Side-chain swaps in a nanobody designed against holo-[acyl-carrier-protein] synthase

The target is holo-[acyl-carrier-protein] synthase from Nitrososphaerota: MKLLIGIDLQDLKKFRRAVNRSGDRFLKRIFTEREISYCYRFKDPIPHLAARFSAKEAFAKALKPVLEGRVFEWREIEVVSRGGKPVFNFSKRVMDALEKLGISDVELSLSHSGDYAVAVVLVSKC

The starting nanobody, numbered sequentially along its chain, was: QVQLVESGGGVVQTGDSLMLSCTVSGHTLDLLAGGWFRQTPRKQREFVAAIQLPIGRTIYGNSVKGRFTVSRDNAKNMVYLRMNSLKPEDTAVYFCAVSNRGGAGLDEPSLYDYWGQGTQVTVSS

Computed backbone of the complex, before any changes:
């Protein structure tokens, strides 16, 4: 069993400026409609969006050593809430690729506080 | 529709600096990633550097880290590559590439939807 780890940190002020500058069409290129709808239920959606973007980035970093030339689009790396816990909901294409790469588990933890959002991803490869 | 034009290539000497520019024009301006690749006669295309929105995260190929800087000007739809401390090994045709998608695999050519024709950089001993 091989463990792979990825971590990503997002500056919320910088992320807010990017979102404000680019608007809805930019968000829809990164996030699914479900992710956007969930985050906009909060008074300030920016920390929640940034945390989910951080999760996608952390996932990419964790897999970088084993991707074998594959690319995954950000919308294919969806973050959903199950039982109050954030987890990944991958597209079928991504799920199939992970299976071929021998990935057995993907764990996610994310948080935000003050001016930052952070995500950690742990990947088990058999 | 989308056109990329590289500029700034040329012949320089070892140790020199050079700035490459990539002008992106055409139908769509919603580009999530901009990157640079290079091609030498002996080797397959090599990843050089990329920058990805929303926050402008950058990544670099190992051979150029610390010497090259990628940046972009979103208002002008420009992607730049500042190349410092140039070596003869940096001699290549440099291609600008951009992507509407973004995601994992910024150093993979298949992420990039649009490519320039390339500009020659030659570094003399």
């Amino acid at each position: 069993m091989k463990l792979l780890i990825g971590i990503d940190l997002q500056d919320l002020k910088k992320f807010r400026r990017a979102v404000n500058r680019s608007g809805d069409r930019f968000l829809k290129r990164i996030f699914t409609e479900r992710e956007i709808s969930y985050c906009y239920r909060f008074k300030d959606p920016i920390p929640h969006l940034a945390a989910r973007f951080s999760a996608k980035e952390a996932f990419a970093k964790a897999l970088k050593p084993v991707l074998e030339g594959r690319v995954f689009e950000w919308r294919e790396i969806e973050v959903v809430s199950r039982g109050g816990k954030p987890v990944f909901n991958f597209s079928k294409r991504v799920m199939d690729a992970l299976e071929k790469l021998g990935i057995s588990d993907v764990e996610l933890s994310l948080s935000h506080s003050g001016d930052y959002a952070v995500a950690v991803v742990l990947v088990s490869k058999c | 529709q989308v056109q990329l034009v590289e500029s700034g290539g040329g012949v320089v000497q070892t140790g020199d600096s050079l700035m490459l520019s990539c002008t992106v024009s055409g139908h769509t301006l919603d580009l999530l990633a901009g990157g640079w690749f290079r091609q030498t006669p002996r080797k397959q295309r090599e990843f050089v550097a990329a920058i990805q929105l929303p926050i402008g995260r950058t990544i670099y190929g190992n051979s150029v880290k610390g010497r090259f800087t990628v940046s972009r000007d979103n208002a002008k739809n420009m992607v730049y590559l500042r190349m410092n401390s140039l070596k003869p090994e940096d001699t290549a045709v440099y291609f600008c590439a951009v992507s509407n998608r973004g995601g994992a695999g910024l150093d993979e050519p298949s992420l990039y939807d649009y490519w320039g024709q390339g500009t020659q950089v030659t570094v003399s001993s």

Every structure and outcome here comes from computational prediction, and none was measured.

The first variant swapped L to Q at position 32, in the binder's CDR1, where the leucine lay against the target's F26 and R29. Once this swap was made, the binder was predicted to grip more loosely than its parent, the best design so far. The variant could not be placed on the target with confidence. A polar amide probably made a poorer neighbour for the F26 ring, and the parent was kept.

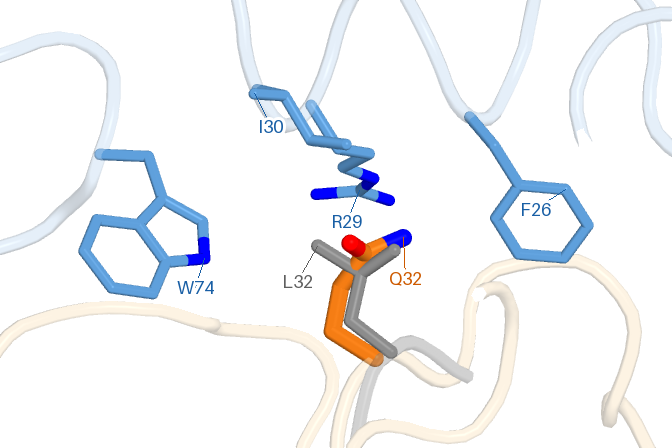
L to Q at position 32 near target F26 and R29, with the old side chain gray, the new one orange and target residues blue. Dashes in these pictures mark polar contacts in a single prediction; a bond that most other predictions lack is treated as absent in the text.

The next variant combined R to M at position 101, G to Y at 103 and E to Q at 108, all in CDR3. R101 had formed a salt bridge with target E73, G103 had grazed target F72, E73 and W74, and E108 had rested on target G69 and V71. The computed verdict was strongly detrimental, and the parent stayed. No reliable binding pose emerged. Lost charges or added bulk could have been responsible, but swaps made together cannot be judged separately.

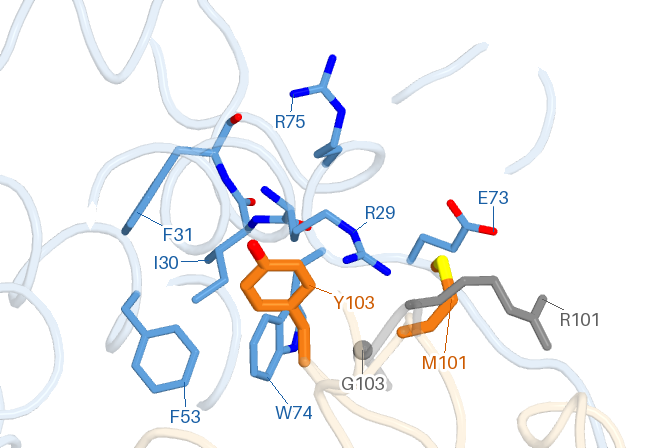
G to Y at 103 and R to M at 101, laid onto the parent's pose near target E73 and W74.

Another variant swapped R to Y at position 101, G to I at 105 and L to W at 111. Besides the R101 salt bridge, this involved G105, which brushed target L67, R70 and V71, and L111, which packed on V71. With these swaps, the binder was expected to bind much less tightly, so they were dropped. Its placement was uncertain, perhaps because the closely fitted CDR3 could not absorb so much bulk.

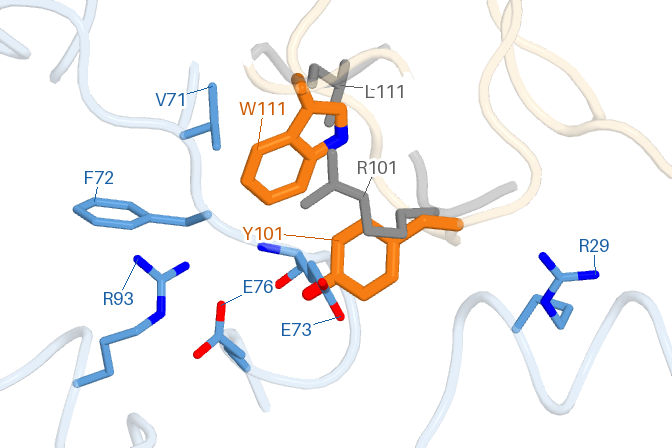
R to Y at 101 and L to W at 111, laid onto the parent's pose near target V71 and E73.

Next came G to A at position 102, where the binder's backbone hydrogen-bonded to the backbone of target W74. Once the methyl group was added, the binder was predicted to grip far more tightly, and this variant became the parent. The backbone bond survived. Binder P54 gained contact with target S22 and binder A104 moved from target A60 to W74, while R101 lost its salt bridge. These shifts hardly explain so large a gain. Alanine allows fewer backbone conformations than glycine, so it may have steadied the loop.

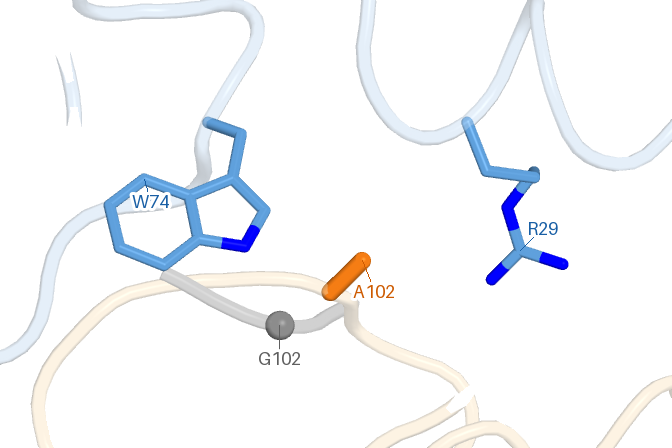
G to A at position 102, with target R29 and W74.

In CDR2, I to L at position 55 reshaped a side chain that sat against target F15 and F53. The predicted effect was inconsequential, and isoleucine stayed. Leucine kept those contacts and also reached target A18 and I30. This hydrophobic patch apparently accepted either shape, and touching more residues did not by itself help.

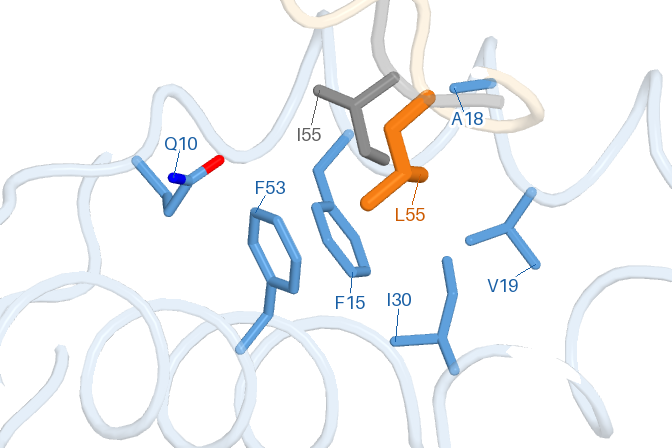
I to L at position 55, among target F15, A18, I30 and F53.

The swap G to A at position 105 altered a CDR3 residue that only skimmed target V71. With alanine there, the binder was expected to bind much less tightly, and glycine was retained. No dependable pose was found. The loop may have needed a backbone turn that glycine adopts easily, or lacked room for even a methyl group.

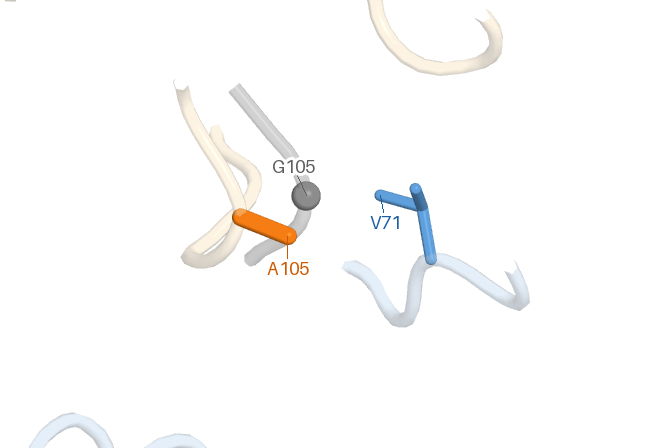
G to A at position 105, beside target V71.

G to Y at position 103 was then made alone, at the glycine lying lightly along target F72, E73 and W74. Once tyrosine was in place, the predicted grip was far looser, and the parent stood. The binder again lacked a trustworthy pose. This swap was therefore enough to disrupt the model by itself, plausibly because a large ring could not fit where the two backbones ran close together.

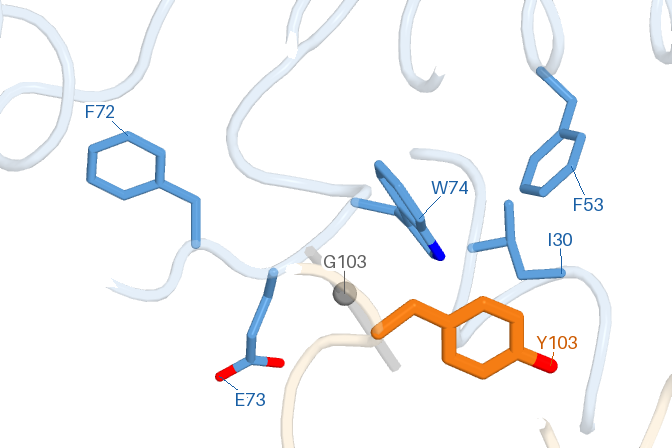
G to Y at position 103, laid onto the parent's pose near target F72, E73 and W74.

The following variant joined L to M at position 32, P to Q at 54 and G to Y at 103. L32 had touched target F26 and R29, P54 in CDR2 had packed on target S22, F26 and I30, and G103 had skirted target F72 through W74. The computed verdict was severely detrimental, and nothing was carried forward. The pose was unresolved. Since tyrosine at 103 had done as much alone, the result said little about its companions.

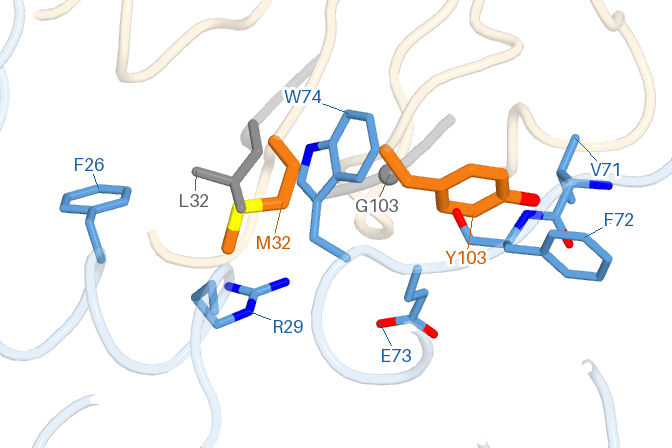
G to Y at 103 and L to M at 32, laid onto the parent's pose near target F26, R29 and W74.

A to I at position 104 enlarged a CDR3 residue that touched target W74 and shared a backbone hydrogen bond with target F72. With isoleucine, the binder was expected to bind more tightly, and this variant became the parent. The backbone bond remained, and the side chain now nestled among target F59, A60, F72, W74 and I77. It probably filled a hydrophobic pocket that alanine had left partly empty.

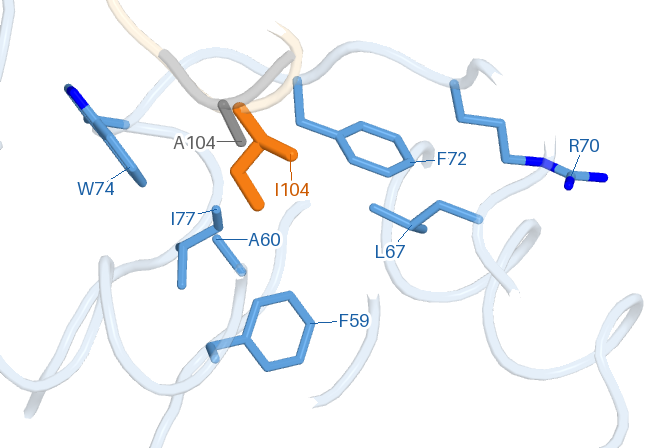
A to I at position 104, among target F59, A60, F72, W74 and I77.

R to G at position 101 removed a side chain that still leaned on target E73. Once it was gone, the binder was predicted to grip more loosely, so arginine was kept. Glycine only grazed target R29 and E73. Elsewhere, binder D30, I104 and L111 lost their packing on target F26, F72 and V71, respectively. Removing the side chain with nothing to replace it seems to have loosened the surrounding fit.

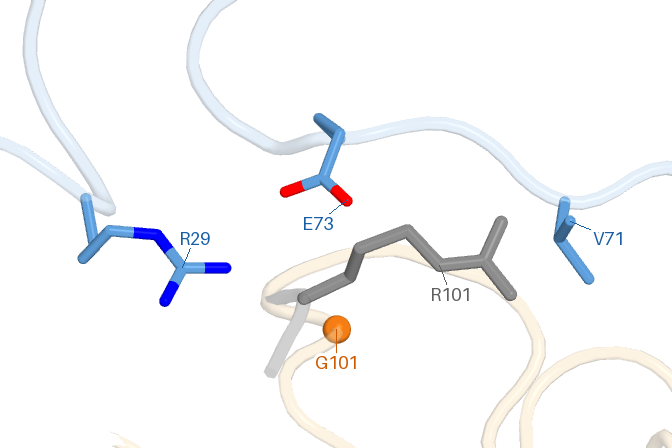
R to G at position 101, with target R29, V71 and E73.

L to I at position 111 changed the branching of a CDR3 side chain resting on target V71. The swap was predicted to be detrimental and was not kept. Isoleucine still reached V71, but binder D30, I55 and I104 slipped away from target F26, I30 and F72, respectively. Branching nearer the backbone may have nudged the loop and shifted the binder.

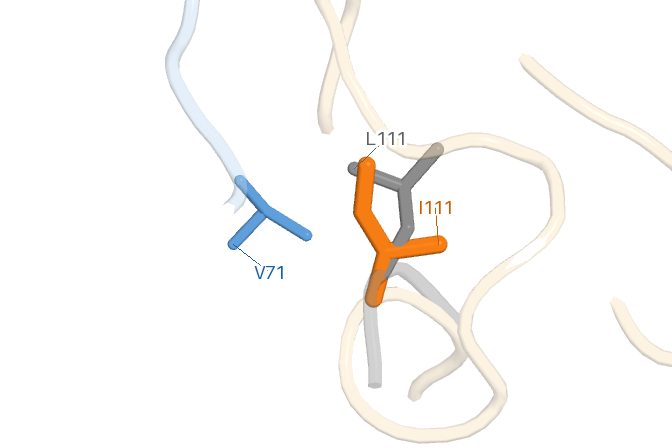
L to I at position 111, beside target V71.

L to F at position 32 put a ring where leucine met target F26 and R29. With phenylalanine, the binder was expected to bind less tightly, and leucine stayed. The ring touched the same residues, but binder D30 lost target F26 and binder I55 lost target I30. Taken with the glutamine result, this suggested that the site preferred a nonpolar side chain of moderate size.

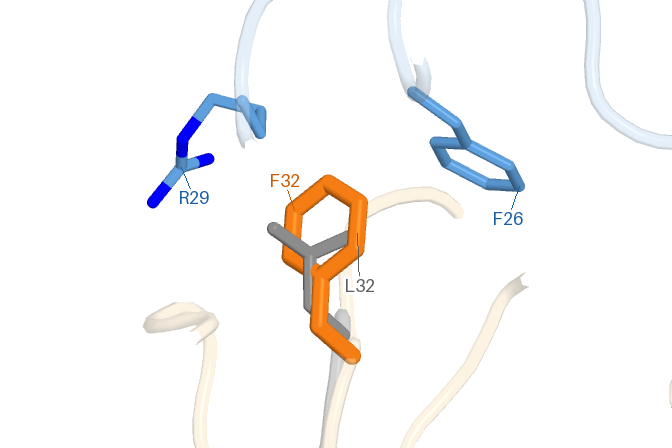
L to F at position 32, against target F26 and R29.

E to M at position 108 replaced the acidic side chain lying over target G69 and V71. Once methionine was there, the predicted grip was looser, and the parent was unchanged. Methionine touched the same residues, so the contacts did not explain the loss. Glutamate's charge may have suited the nearby target K64.

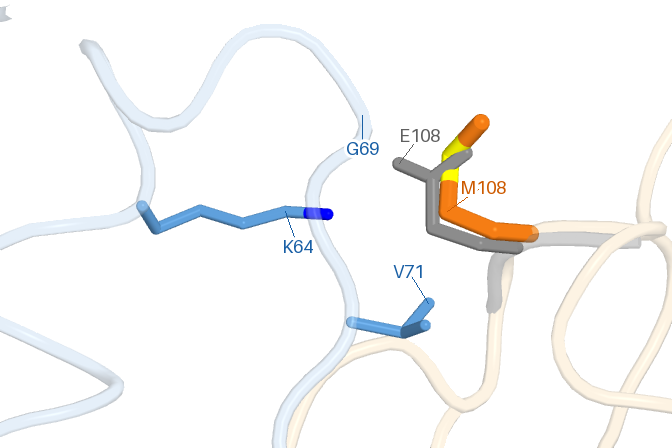
E to M at position 108, with target K64, G69 and V71.

The next variant combined R to G at position 101, E to S at 108 and L to R at 111. The old residues had packed on target E73, on G69 and V71, and on V71, respectively. The computed verdict was inconsequential, and the parent stayed. G101 made little contact, while S108 hydrogen-bonded to the backbone of target G69. R111 kept V71, hydrogen-bonded to the backbone of target F72 and formed a salt bridge with E73. Binder A102 gained a backbone hydrogen bond to E73, and binder I55 lost target I30. The new bonds may have offset the cost of glycine at 101.

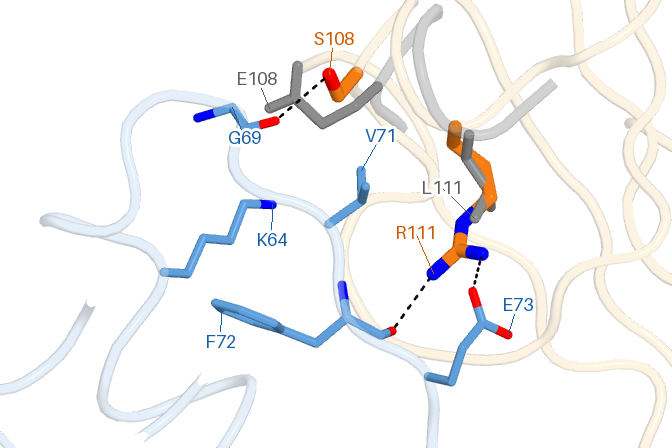
E to S at 108 and L to R at 111, with target G69, V71, F72 and E73.

Another variant made P to I at position 54, A to G at 102 and I to G at 104. P54 had packed on target S22, F26 and I30, A102 had paired with the backbone of target W74, and I104 had filled the pocket beside it. With these swaps, the binder was expected to bind far less tightly, and they were discarded. I54 reached only F26, G102 bonded to target E73 instead of W74, and G104 left the pocket nearly empty. Binder Q52 traded its hydrogen bond with W74 for one with target E57. Undoing both earlier gains probably mattered, though the share of each swap was unknown.

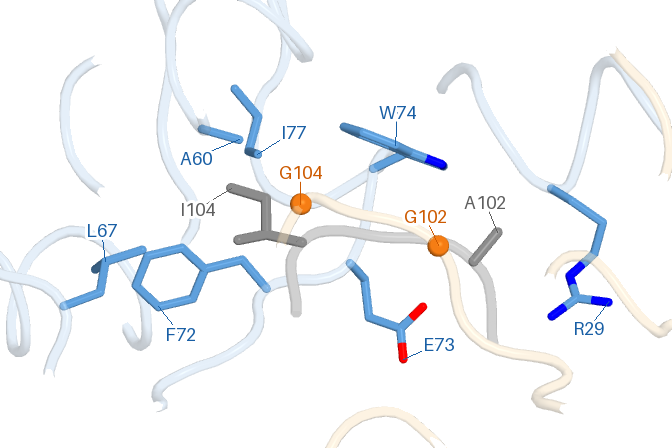
I to G at 104 and A to G at 102, with target A60, F72, E73 and W74.

R to G at position 101 was then combined with S to R at 110 and L to R at 111. R101 had leaned on target E73, S110 had brushed target G69 and V71, and L111 had packed on V71. Once these swaps were made, the binder was predicted to grip more tightly, and the variant became the parent. G101 again contributed little contact, and R110 settled on V71. R111 touched V71, bonded to the F72 backbone and paired with E73, which also bonded to binder A102's backbone. Binder D30 lost target F26. Position 111 may have been a better place than 101 from which to reach E73 with a positive charge, but neither new arginine was tried alone.

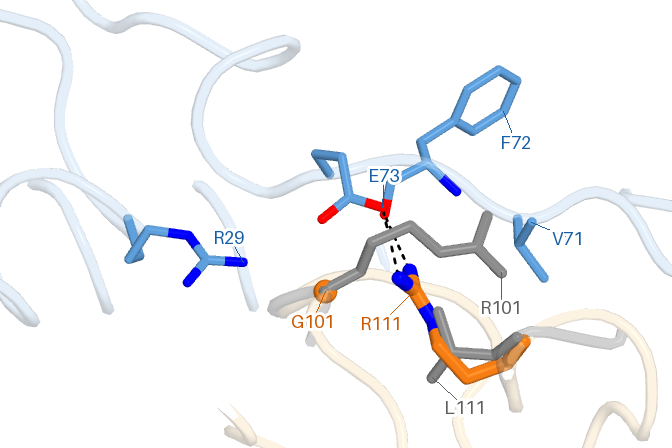
L to R at 111 and R to G at 101, with target V71, F72 and E73.

G to P at position 103 put a rigid residue in place of the glycine beside target F72, E73 and W74. The predicted effect was strongly detrimental, and glycine stayed. The variant had no convincing pose. Proline restricts the backbone and lacks an amide hydrogen. Like tyrosine, it probably could not match glycine's small size and flexibility between the hydrogen-bonded positions 102 and 104.

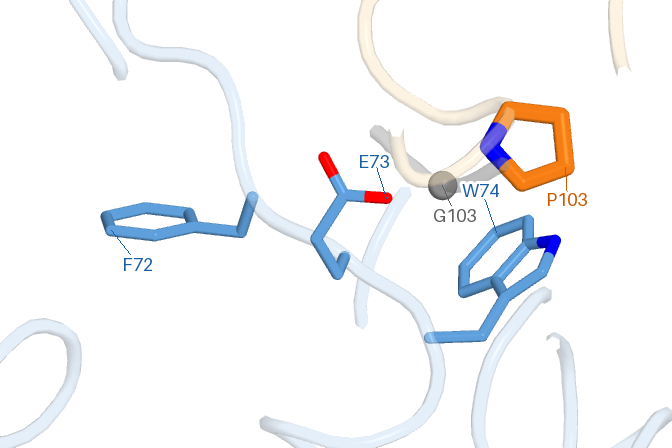
G to P at position 103, laid onto the parent's pose near target F72, E73 and W74.

A further variant swapped D to T at position 30, Q to Y at 52 and R to W at 110. D30 in CDR1 had formed salt bridges with target R25 and R29, Q52 in CDR2 had hydrogen-bonded to target W74, and R110 had rested on target V71. With these swaps, the binder was expected to bind much less tightly, and the parent was kept. It could not be positioned reliably. Losing the salt bridges or adding bulky rings could each have contributed.

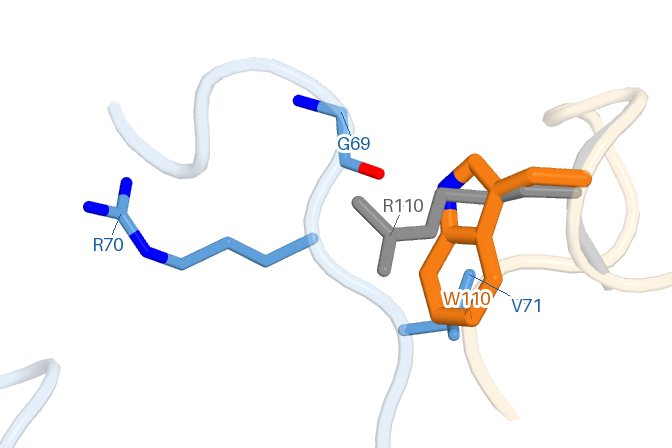
R to W at position 110, laid onto the parent's pose near target G69, R70 and V71.

The best design overall carried G101, A102, I104, R110 and R111. It was predicted to bind far more tightly than the starting nanobody, with a confidently modelled interface. Its sequence was: QVQLVESGGGVVQTGDSLMLSCTVSGHTLDLLAGGWFRQTPRKQREFVAAIQLPIGRTIYGNSVKGRFTVSRDNAKNMVYLRMNSLKPEDTAVYFCAVSNGAGIGLDEPRRYDYWGQGTQVTVSS

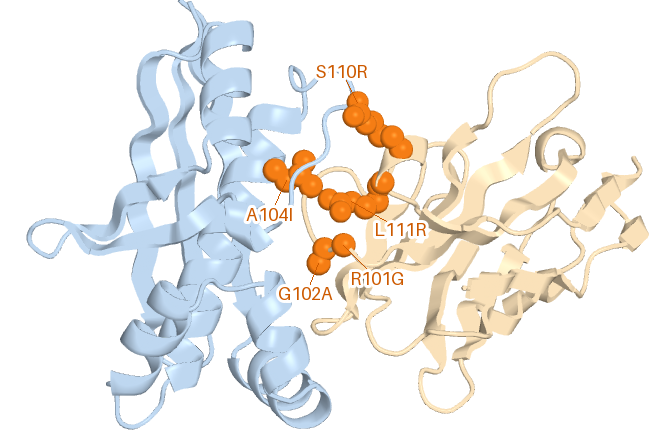
The whole final complex, with the target pale blue, the binder pale orange and side chains that differ from the start as orange spheres.

Against this target, the predictions favor a CDR3 that hydrogen-bonds along the backbone of target F72 through W74. They favor alanine at binder position 102 and a branched hydrophobic side chain at 104, filling the pocket of target F59, A60, F72, W74 and I77. Glycine is preferred at 103 and 105. Arginines at 110 and 111 suit target V71 and E73, although their benefit appeared only together with glycine at 101.

On the target's helices, the predictions favor leucine at binder position 32 against F26, and isoleucine or leucine at 55 against F15 and F53. The best model also keeps binder P54 on target F26 and I30, and binder Q52 bonded to target W74. It pairs binder D30 with target R25 and R29, binder R57 with target D8 and E57, and binder D107 with target K64, though none of these was tested alone. The changes to avoid are tyrosine or proline at 103, even alanine at 105, glutamine or phenylalanine at 32, methionine at 108, isoleucine at 111, and removing R101 without supplying another partner for target E73.